Design review of a minibinder against Enterococcus faecalis MerR

Target, MerR (possibly a single domain of it): MTTRTNPYDPKNSNLIKIGSNLKRLRNKKKLSIETFSEKVSLSSKSISNYERGLNLISIESIIRIHESGLFEEYNLLDLFQILIIDVFDSSEK

Starting binder, 87 residues: DDANIIDLPDFMKKLAEEDDDDDLRKFLPKAQFWKGSEFLDELIGFLLKNPELYKKKRSFFKSVLTKALEQVAKGNDVVVAPPSYSQ

Predicted structure:
């Protein structure tokens, strides 16, 4: 695999990790993308794109996930830590 | 109390000195009053492009992101902090 400036860039690797953590959160609740999207009031396409690392999840989307009540064990800062901060911290050497 | 979340002029100076990303430097000075989450979205995107900068100033960026998130959660805009309001 060559190291070109496209989806395999290390910056895109963090974007994939963010999406993987979102998928892990959804899977903890055992919800399909369609049902999860309905409960958090986001489109299924947006959730799919976030989980695949194609788009960076927006802060508004994270807020909607929190306000949905699906993750009452987490406050907003906890979700932000899981989705954003932990990913940046995991790239530390 | 809802006007001064971040000492943004100092943040911008430090960021410009450590990063040569013209797009973010040009964008940030133009956004004097960002709608709620715009600052967070743009800063996270910038740090994704510059992960080494995050590692150099981890505590600073975590503080900035956390403070901005708290204001967005309250429904407040993130605003540029005037230099005279520093503590």
């Amino acid at each position: 695999m060559t190291t070109r400036t496209n989806p395999y860039d290390p910056k895109n690797s963090n974007l994939i990790k963010i999406g993987s953590n979102l998928k892990r959160l959804r899977n903890k609740k055992k919800l399909s993308i369609e049902t999860f999207s309905e409960k958090v009031s986001l489109s299924s396409k947006s959730i799919s794109n976030y989980e695949r690392g194609l788009n960076l999840i927006s802060i508004e989307s994270i807020i909607r996930i929190h306000e949905s009540g699906l993750f009452e064990e987490y406050n907003l800062l906890d979700l932000f830590q899981i989705l954003i901060i932990d990913v940046f911290d995991s790239s530390e050497k | 109390d809802d006007a001064n979340i971040i000492d943004l002029p100092d943040f911008m100076k430090k960021l410009a000195e450590e990063d040569d990303d013209d797009d973010l430097r040009k964008f940030l000075p133009k956004a004097q009053f960002w709608k709620g989450s715009e600052f967070l979205d743009e800063l996270i995107g910038f740090l994704l492009k510059n992960p080494e900068l995050y590692k150099k100033k981890r505590s600073f960026f975590k503080s900035v992101l956390t403070k901005a998130l708290e204001q967005v959660a309250k429904g407040n805009d993130v605003v540029v902090a005037p230099p005279s309001y520093s503590q």

The site was a largely hydrophobic surface formed by target L56, I59, L76, L77, F80, I84, I85 and F88, with K11, N14, S58, D89 and E92 supplying polar groups. The starting binder met it with L40, D41, I44, L47, L48 and K49 from helix 3, Y54 and K55 from helix 4, and K62, L65, T66 and L69 from helix 5. All structures and outcomes here were computed, and none was measured.

Step 1, S37->A + L65->D + L69->K, sharply weakened predicted engagement, and the starting design remained the running best. In binder helix 5, L65 had rested on target F80 and L69 on L76, L77 and F80, while S37 in helix 3 had only grazed target I59 and E60. The variant could not be placed reliably. Putting charges against a hydrophobic patch, where they would lose water without gaining partners, was the likely cause.

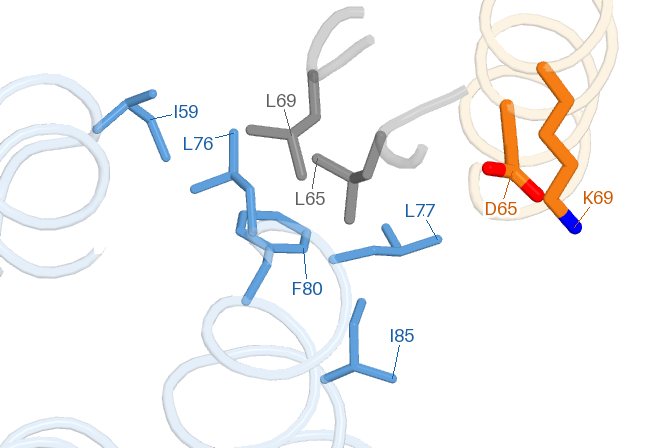
L65->D and L69->K laid onto the earlier pose near target L76, L77 and F80, with old side chains gray, new ones orange and target residues blue. Dashes in these pictures mark polar contacts in a single prediction; the description keeps to bonds found in a majority of the models.

Step 2, M12->I + L48->V + L69->M, gave a stronger predicted binder and became the running best. In helix 3, L48 had lain against target N14, L56 and F88, whereas the shorter valine met L15. Binder M69 kept the leucine's partners and also reached target I59, plausibly because methionine is longer and more flexible. Position 12 in helix 1 stayed off the interface. Binder E70 gained target L77, and binder I44 lost target I59. No edit could be credited separately.

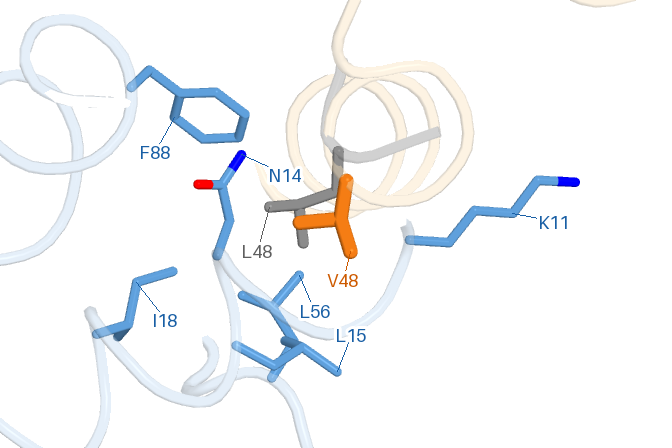
L48->V near target N14, L15, L56 and F88.

In step 3, I44->W + V48->L + E70->V, predicted affinity fell far below the running best, and the edits were dropped. Binder I44 had sat among target L56, F80, I84 and F88, with V48 on target L15 and E70 on target L77. No dependable pose emerged afterwards. A bulky tryptophan may have overfilled the space between helix 3 and the target, especially beside the restored leucine.

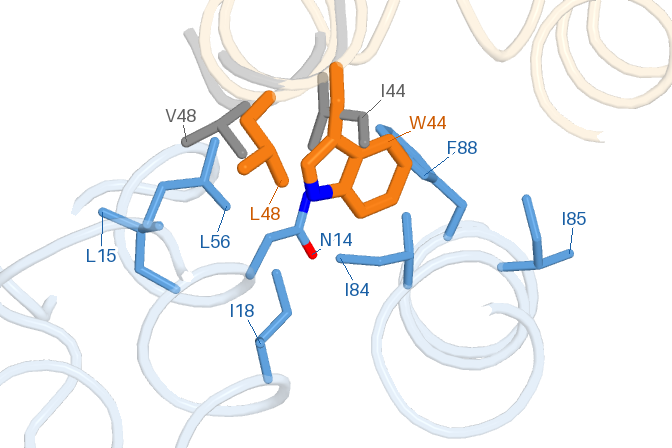
I44->W and V48->L near target L15, L56, I84 and F88.

Step 4, K49->Q + K55->Y + A73->S, left modelled engagement about the same and was not kept. In helix 4, Y55 retained the lysine's contact with target S91 and added E92. Binder Q49 brushed target T3, K11 and N12, where the lysine had by then no steady partner, and S73 skimmed target L76 and L77 as alanine had. These peripheral contacts appeared to be worth little.

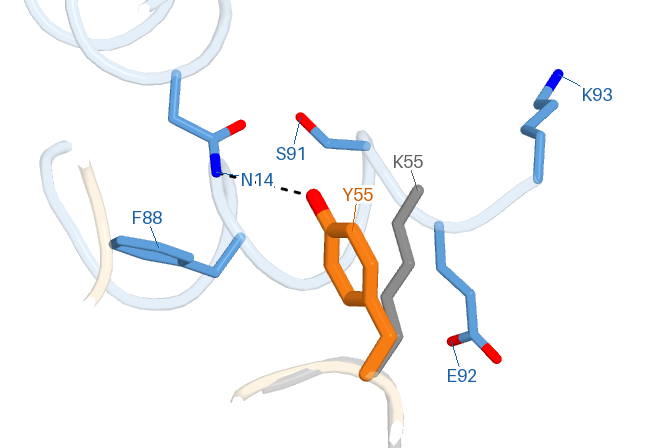
K55->Y near target S91, E92 and K93.

Step 5, S37->L + Y54->L + A73->N, produced a weaker predicted binder and was discarded. Binder L54 still touched target F88 but lacked the hydroxyl that had hydrogen-bonded to D89. Binder position 37 stayed on target I59, and N73 settled more firmly on target L76 and L77. Elsewhere, binder R58 lost its salt bridge to target D89, M69 lost target L77, and I44 traded target F88 for I59. Poorer polar pairing with D89 may have contributed, despite new packing there by binder K62.

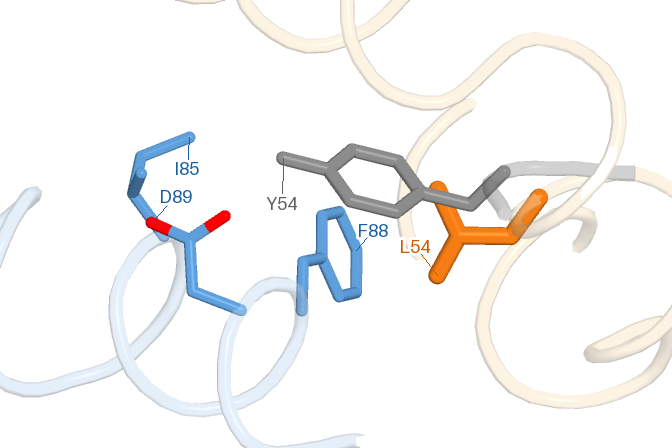
Y54->L near target I85, F88 and D89.

With step 6, K49->P + P51->F + E70->Q, computed affinity hardly departed from the running best, which stood. In helix 4, P51 had grazed target P10 and N14, and phenylalanine instead lay on F88 and S91. Binder position 49 remained without a partner, and Q70 kept target L77. Target F88 gained binder L65 and lost I44, while binder Y54 lost its hydrogen bond to target D89. Gains and losses may have cancelled, and that bond alone did not seem indispensable.

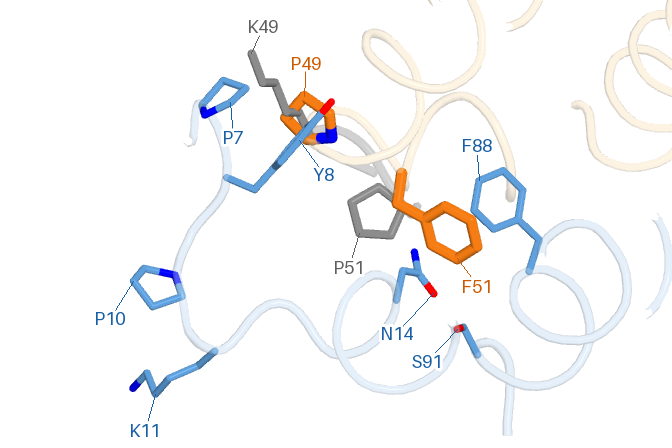
P51->F and K49->P near target P10, N14, F88 and S91.

After step 7, L47->M + M69->S + V72->I, predicted engagement waned greatly, so nothing was carried forward. Binder S69 kept target L77 and F80 but no longer reached I59 or L76. Binder M47 held target F88 as leucine had, and I72 in helix 5 pressed on target I63 and L76, where valine had only brushed I59 and I63. The likeliest cost was leaving a small polar side chain over the hydrophobic patch that methionine had covered, although that edit was not isolated.

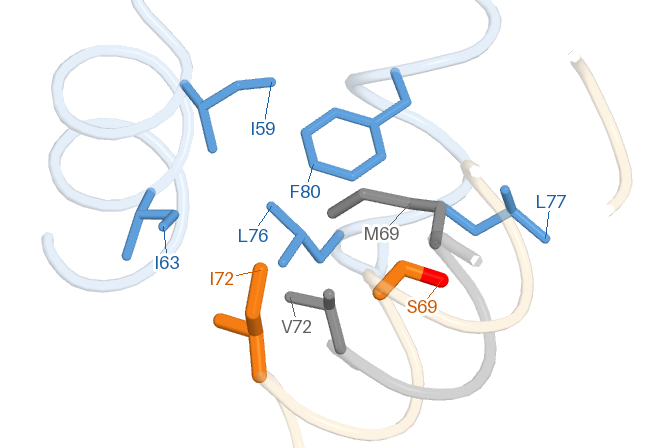
M69->S and V72->I near target I59, I63, L76, L77 and F80.

The binder from step 8, L40->I + V48->L + Y54->T, was predicted to be much weaker than the running best and was set aside. Binder T54 lost both target F88 and D89, presumably being too short to reach them. In helix 3, L48 left target L15 and returned to N14, L56 and F88, while I40 kept target I59 and added F80. Removing the tyrosine and undoing the valine could each have contributed.

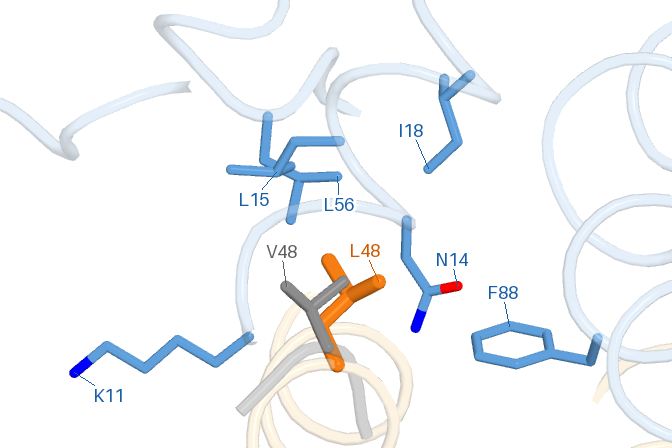
V48->L near target N14, L15, L56 and F88.

Step 9, S37->K, brought no appreciable change in predicted affinity and was not adopted. Serine had contacted target I59, and lysine added I63 and a salt bridge with E60. Such a bridge may barely repay the cost of desolvating charges and ordering a long side chain.

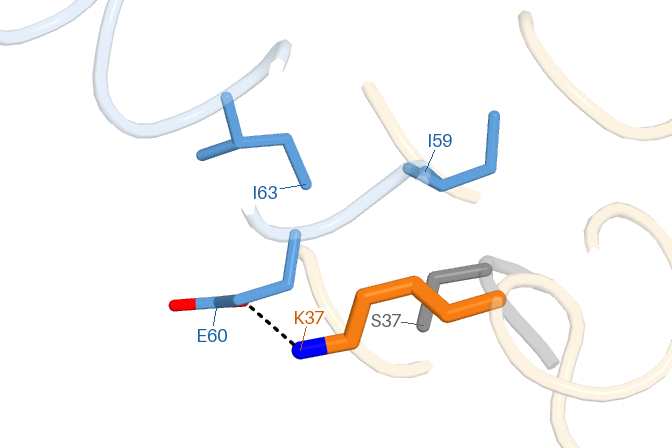
S37->K near target I59, E60 and I63.

In step 10, A3->S, modelled engagement persisted essentially unchanged, and alanine stayed. Neither side chain at this loop position near the binder's N terminus had a lasting contact with the target.

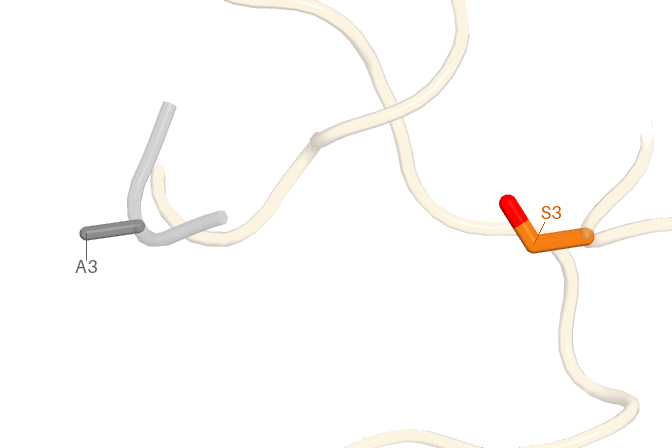
A3->S, with the old binder laid onto the new pose and no target residue close enough to draw.

Step 11, G36->I, gave a predicted binder comparable to the running best and was not retained. Although position 36 belonged to helix 3, neither residue met the target steadily, so the added hydrophobic bulk apparently had no target surface to cover.

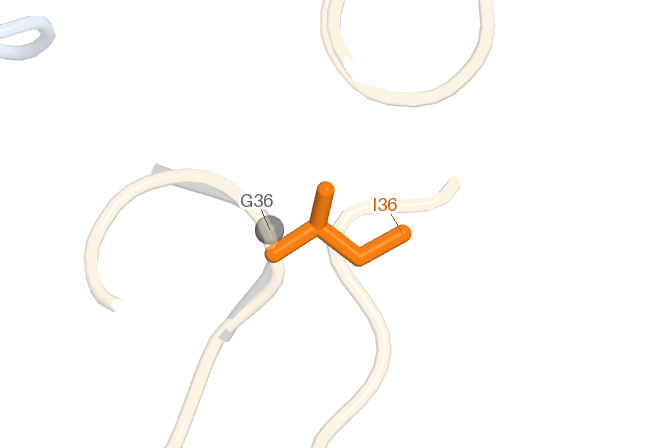
G36->I, with no target residue close enough to draw.

For step 12, Y54->L + R58->Y + V72->W, computed affinity declined steeply, and the running best stood. Binder L54 again kept target F88 without the hydrogen bond to D89. In helix 5, Y58 replaced arginine's salt bridge with packing on target F88 and D89 and hydrogen bonds to the side chain and backbone of D89. Binder W72 leaned on target I63 and L76, while M69 lost target I59 and I44 lost target F88. Neutral hydrogen bonds may have been a poor substitute for a charged partner, and the large rings may have disturbed established packing.

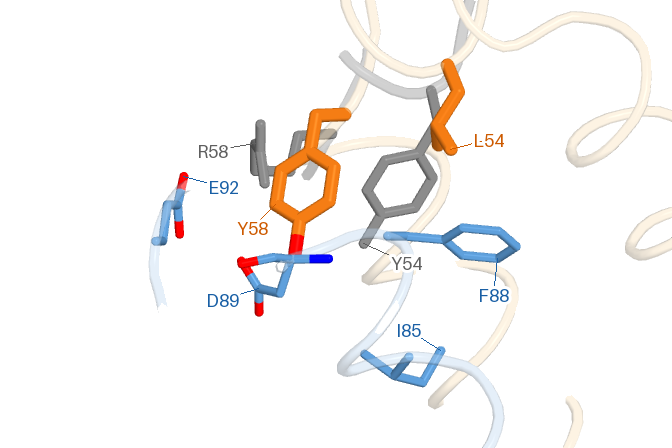
R58->Y and Y54->L near target I85, F88, D89 and E92.

Step 13, I6->K + F27->L + K55->S, strengthened predicted engagement and became the running best. Binder K55 had rested on target S91, whereas serine only brushed E92. Position 6 in a loop and position 27 in helix 2 had no steady target contact before or after. The contacts did not explain the gain.

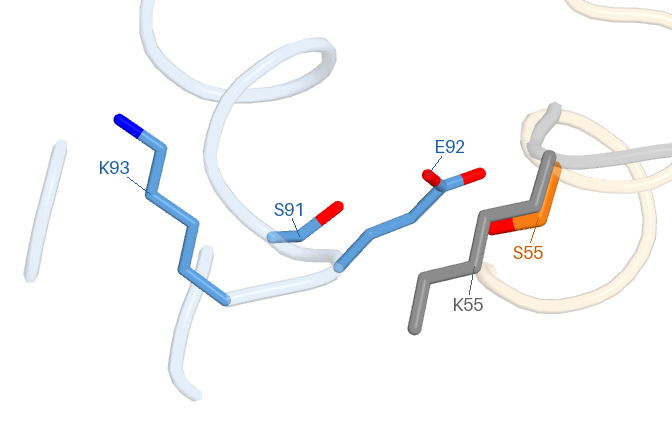
K55->S near target S91, E92 and K93.

Step 14, D19->E + S37->K + S63->E, yielded a weaker predicted binder than the new running best and was dropped. Binder K37 again added target I63 and a salt bridge with E60 to its hold on I59. Binder positions 19, in a loop, and 63, in helix 5, stayed off the interface. Nothing in these contacts accounted for the loss.

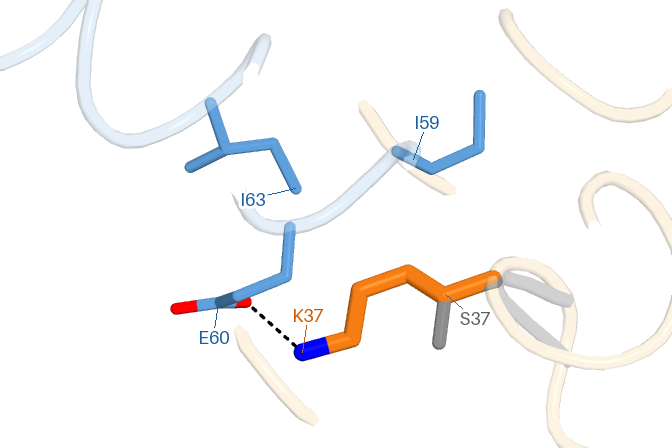
S37->K beside target I59, E60 and I63.

With step 15, N4->K + L24->G + S37->K, expected affinity declined, and the edits were not kept. Binder K37 made the same additions, while positions 4 and 24 had no steady target partner either way. Glycine might have destabilized helix 2, since it favors helices much less than leucine does, but a cost from either lysine could not be excluded.

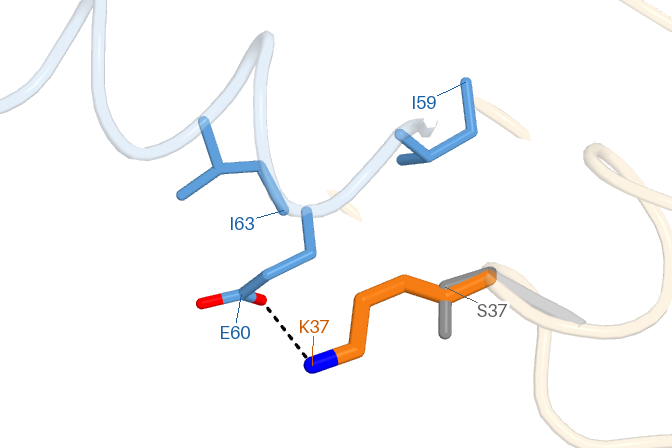
S37->K with target I59, E60 and I63.

Step 16, N4->K, left predicted engagement about level and was not carried forward. This binder loop position remained clear of the target. Its neutrality alone pointed to L24->G, S37->K or the combination as the source of the preceding decline.

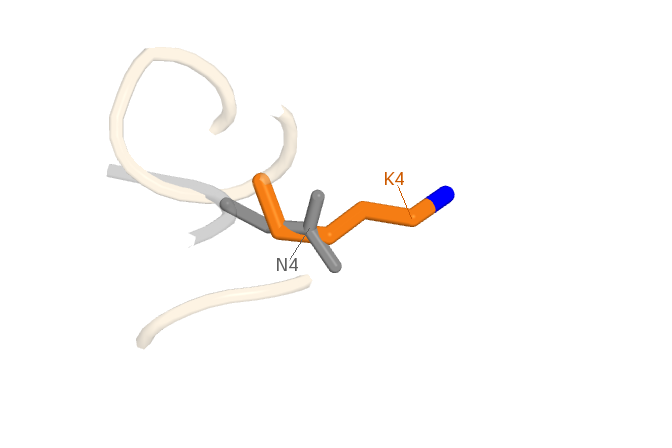
N4->K, with no target residue close enough to draw.

The binder from step 17, E70->Y, was predicted to be on a par with the running best, and glutamate stayed. E70 in helix 5 had lain against target L77, which tyrosine barely reached. As glutamine had also been tolerated, this contact seemed minor.

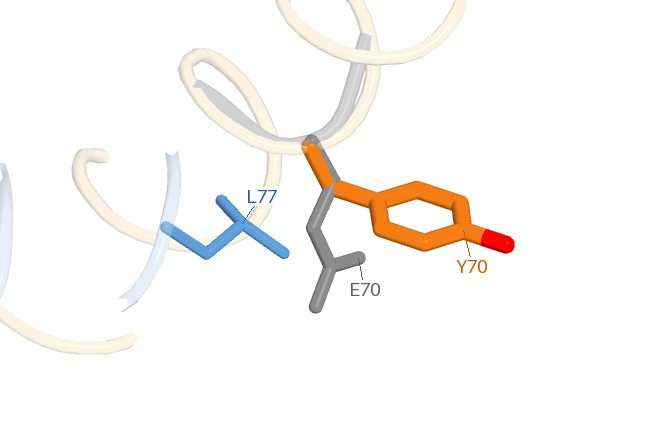
E70->Y near target L77.

Step 18, S63->E, improved predicted affinity and became the running best. Neither residue at this helix 5 position touched the target steadily, so the contacts offered no explanation, though glutamate's greater preference for helices may have helped. The same edit had been part of step 14, which suggested that D19->E, S37->K or their combination had masked its benefit there.

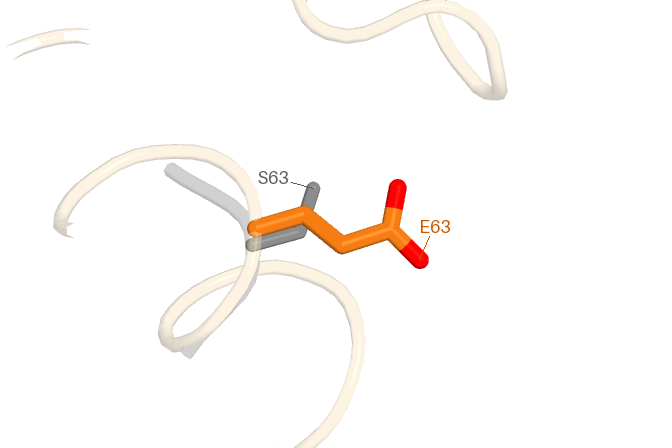
S63->E, with no target residue close enough to draw.

The best design overall came from step 18 and carried I6->K + M12->I + F27->L + L48->V + K55->S + S63->E + L69->M. It was predicted to bind far better than the start, with a confidently modelled interface.

Final binder: DDANIKDLPDFIKKLAEEDDDDDLRKLLPKAQFWKGSEFLDELIGFLVKNPELYSKKRSFFKEVLTKAMEQVAKGNDVVVAPPSYSQ

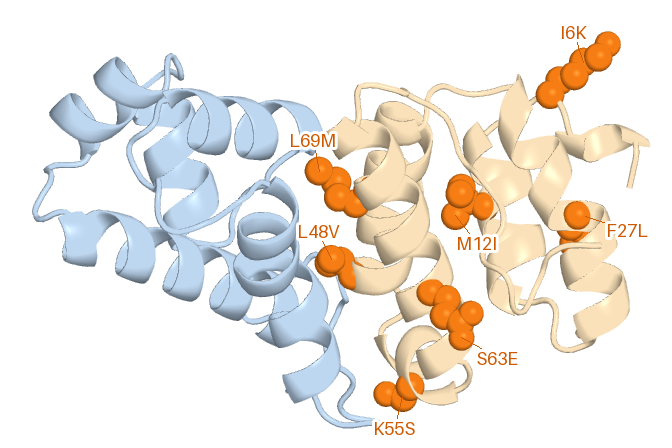
The whole final complex, with the target pale blue, the binder pale orange and side chains that differ from the start as orange spheres.

The predictions favored medium-sized hydrophobic side chains over the target's nonpolar surface. In binder helix 3, I44 sat among target L56, F80, I84 and F88, L47 met target F88, and the compact V48 met target L15. Binder S37, L40 and D41 gathered around target I59, with D41, which was never varied, hydrogen-bonding to its backbone. In helix 5, L65 covered target F80 and I85, and the long, flexible M69 spanned target I59, L76, L77 and F80. Around target D89, the favored arrangement was a binder tyrosine at 54, which also lay on target F88, and positive charges at 58 and 62. A small serine sufficed at 55, where it finally bonded to the backbone of target E92 and touched K93.

The predictions disfavored variants with charges at binder positions 65 and 69, serine at 69, tryptophan at 44 or 72, leucine restored at 48, glycine at 24, or replacements for Y54 or R58, although each was tested only alongside other edits. Extra peripheral contacts from positions 37, 51 and 55 brought no predicted gain, whereas glutamate at binder position 63 did so without any steady contact with the target.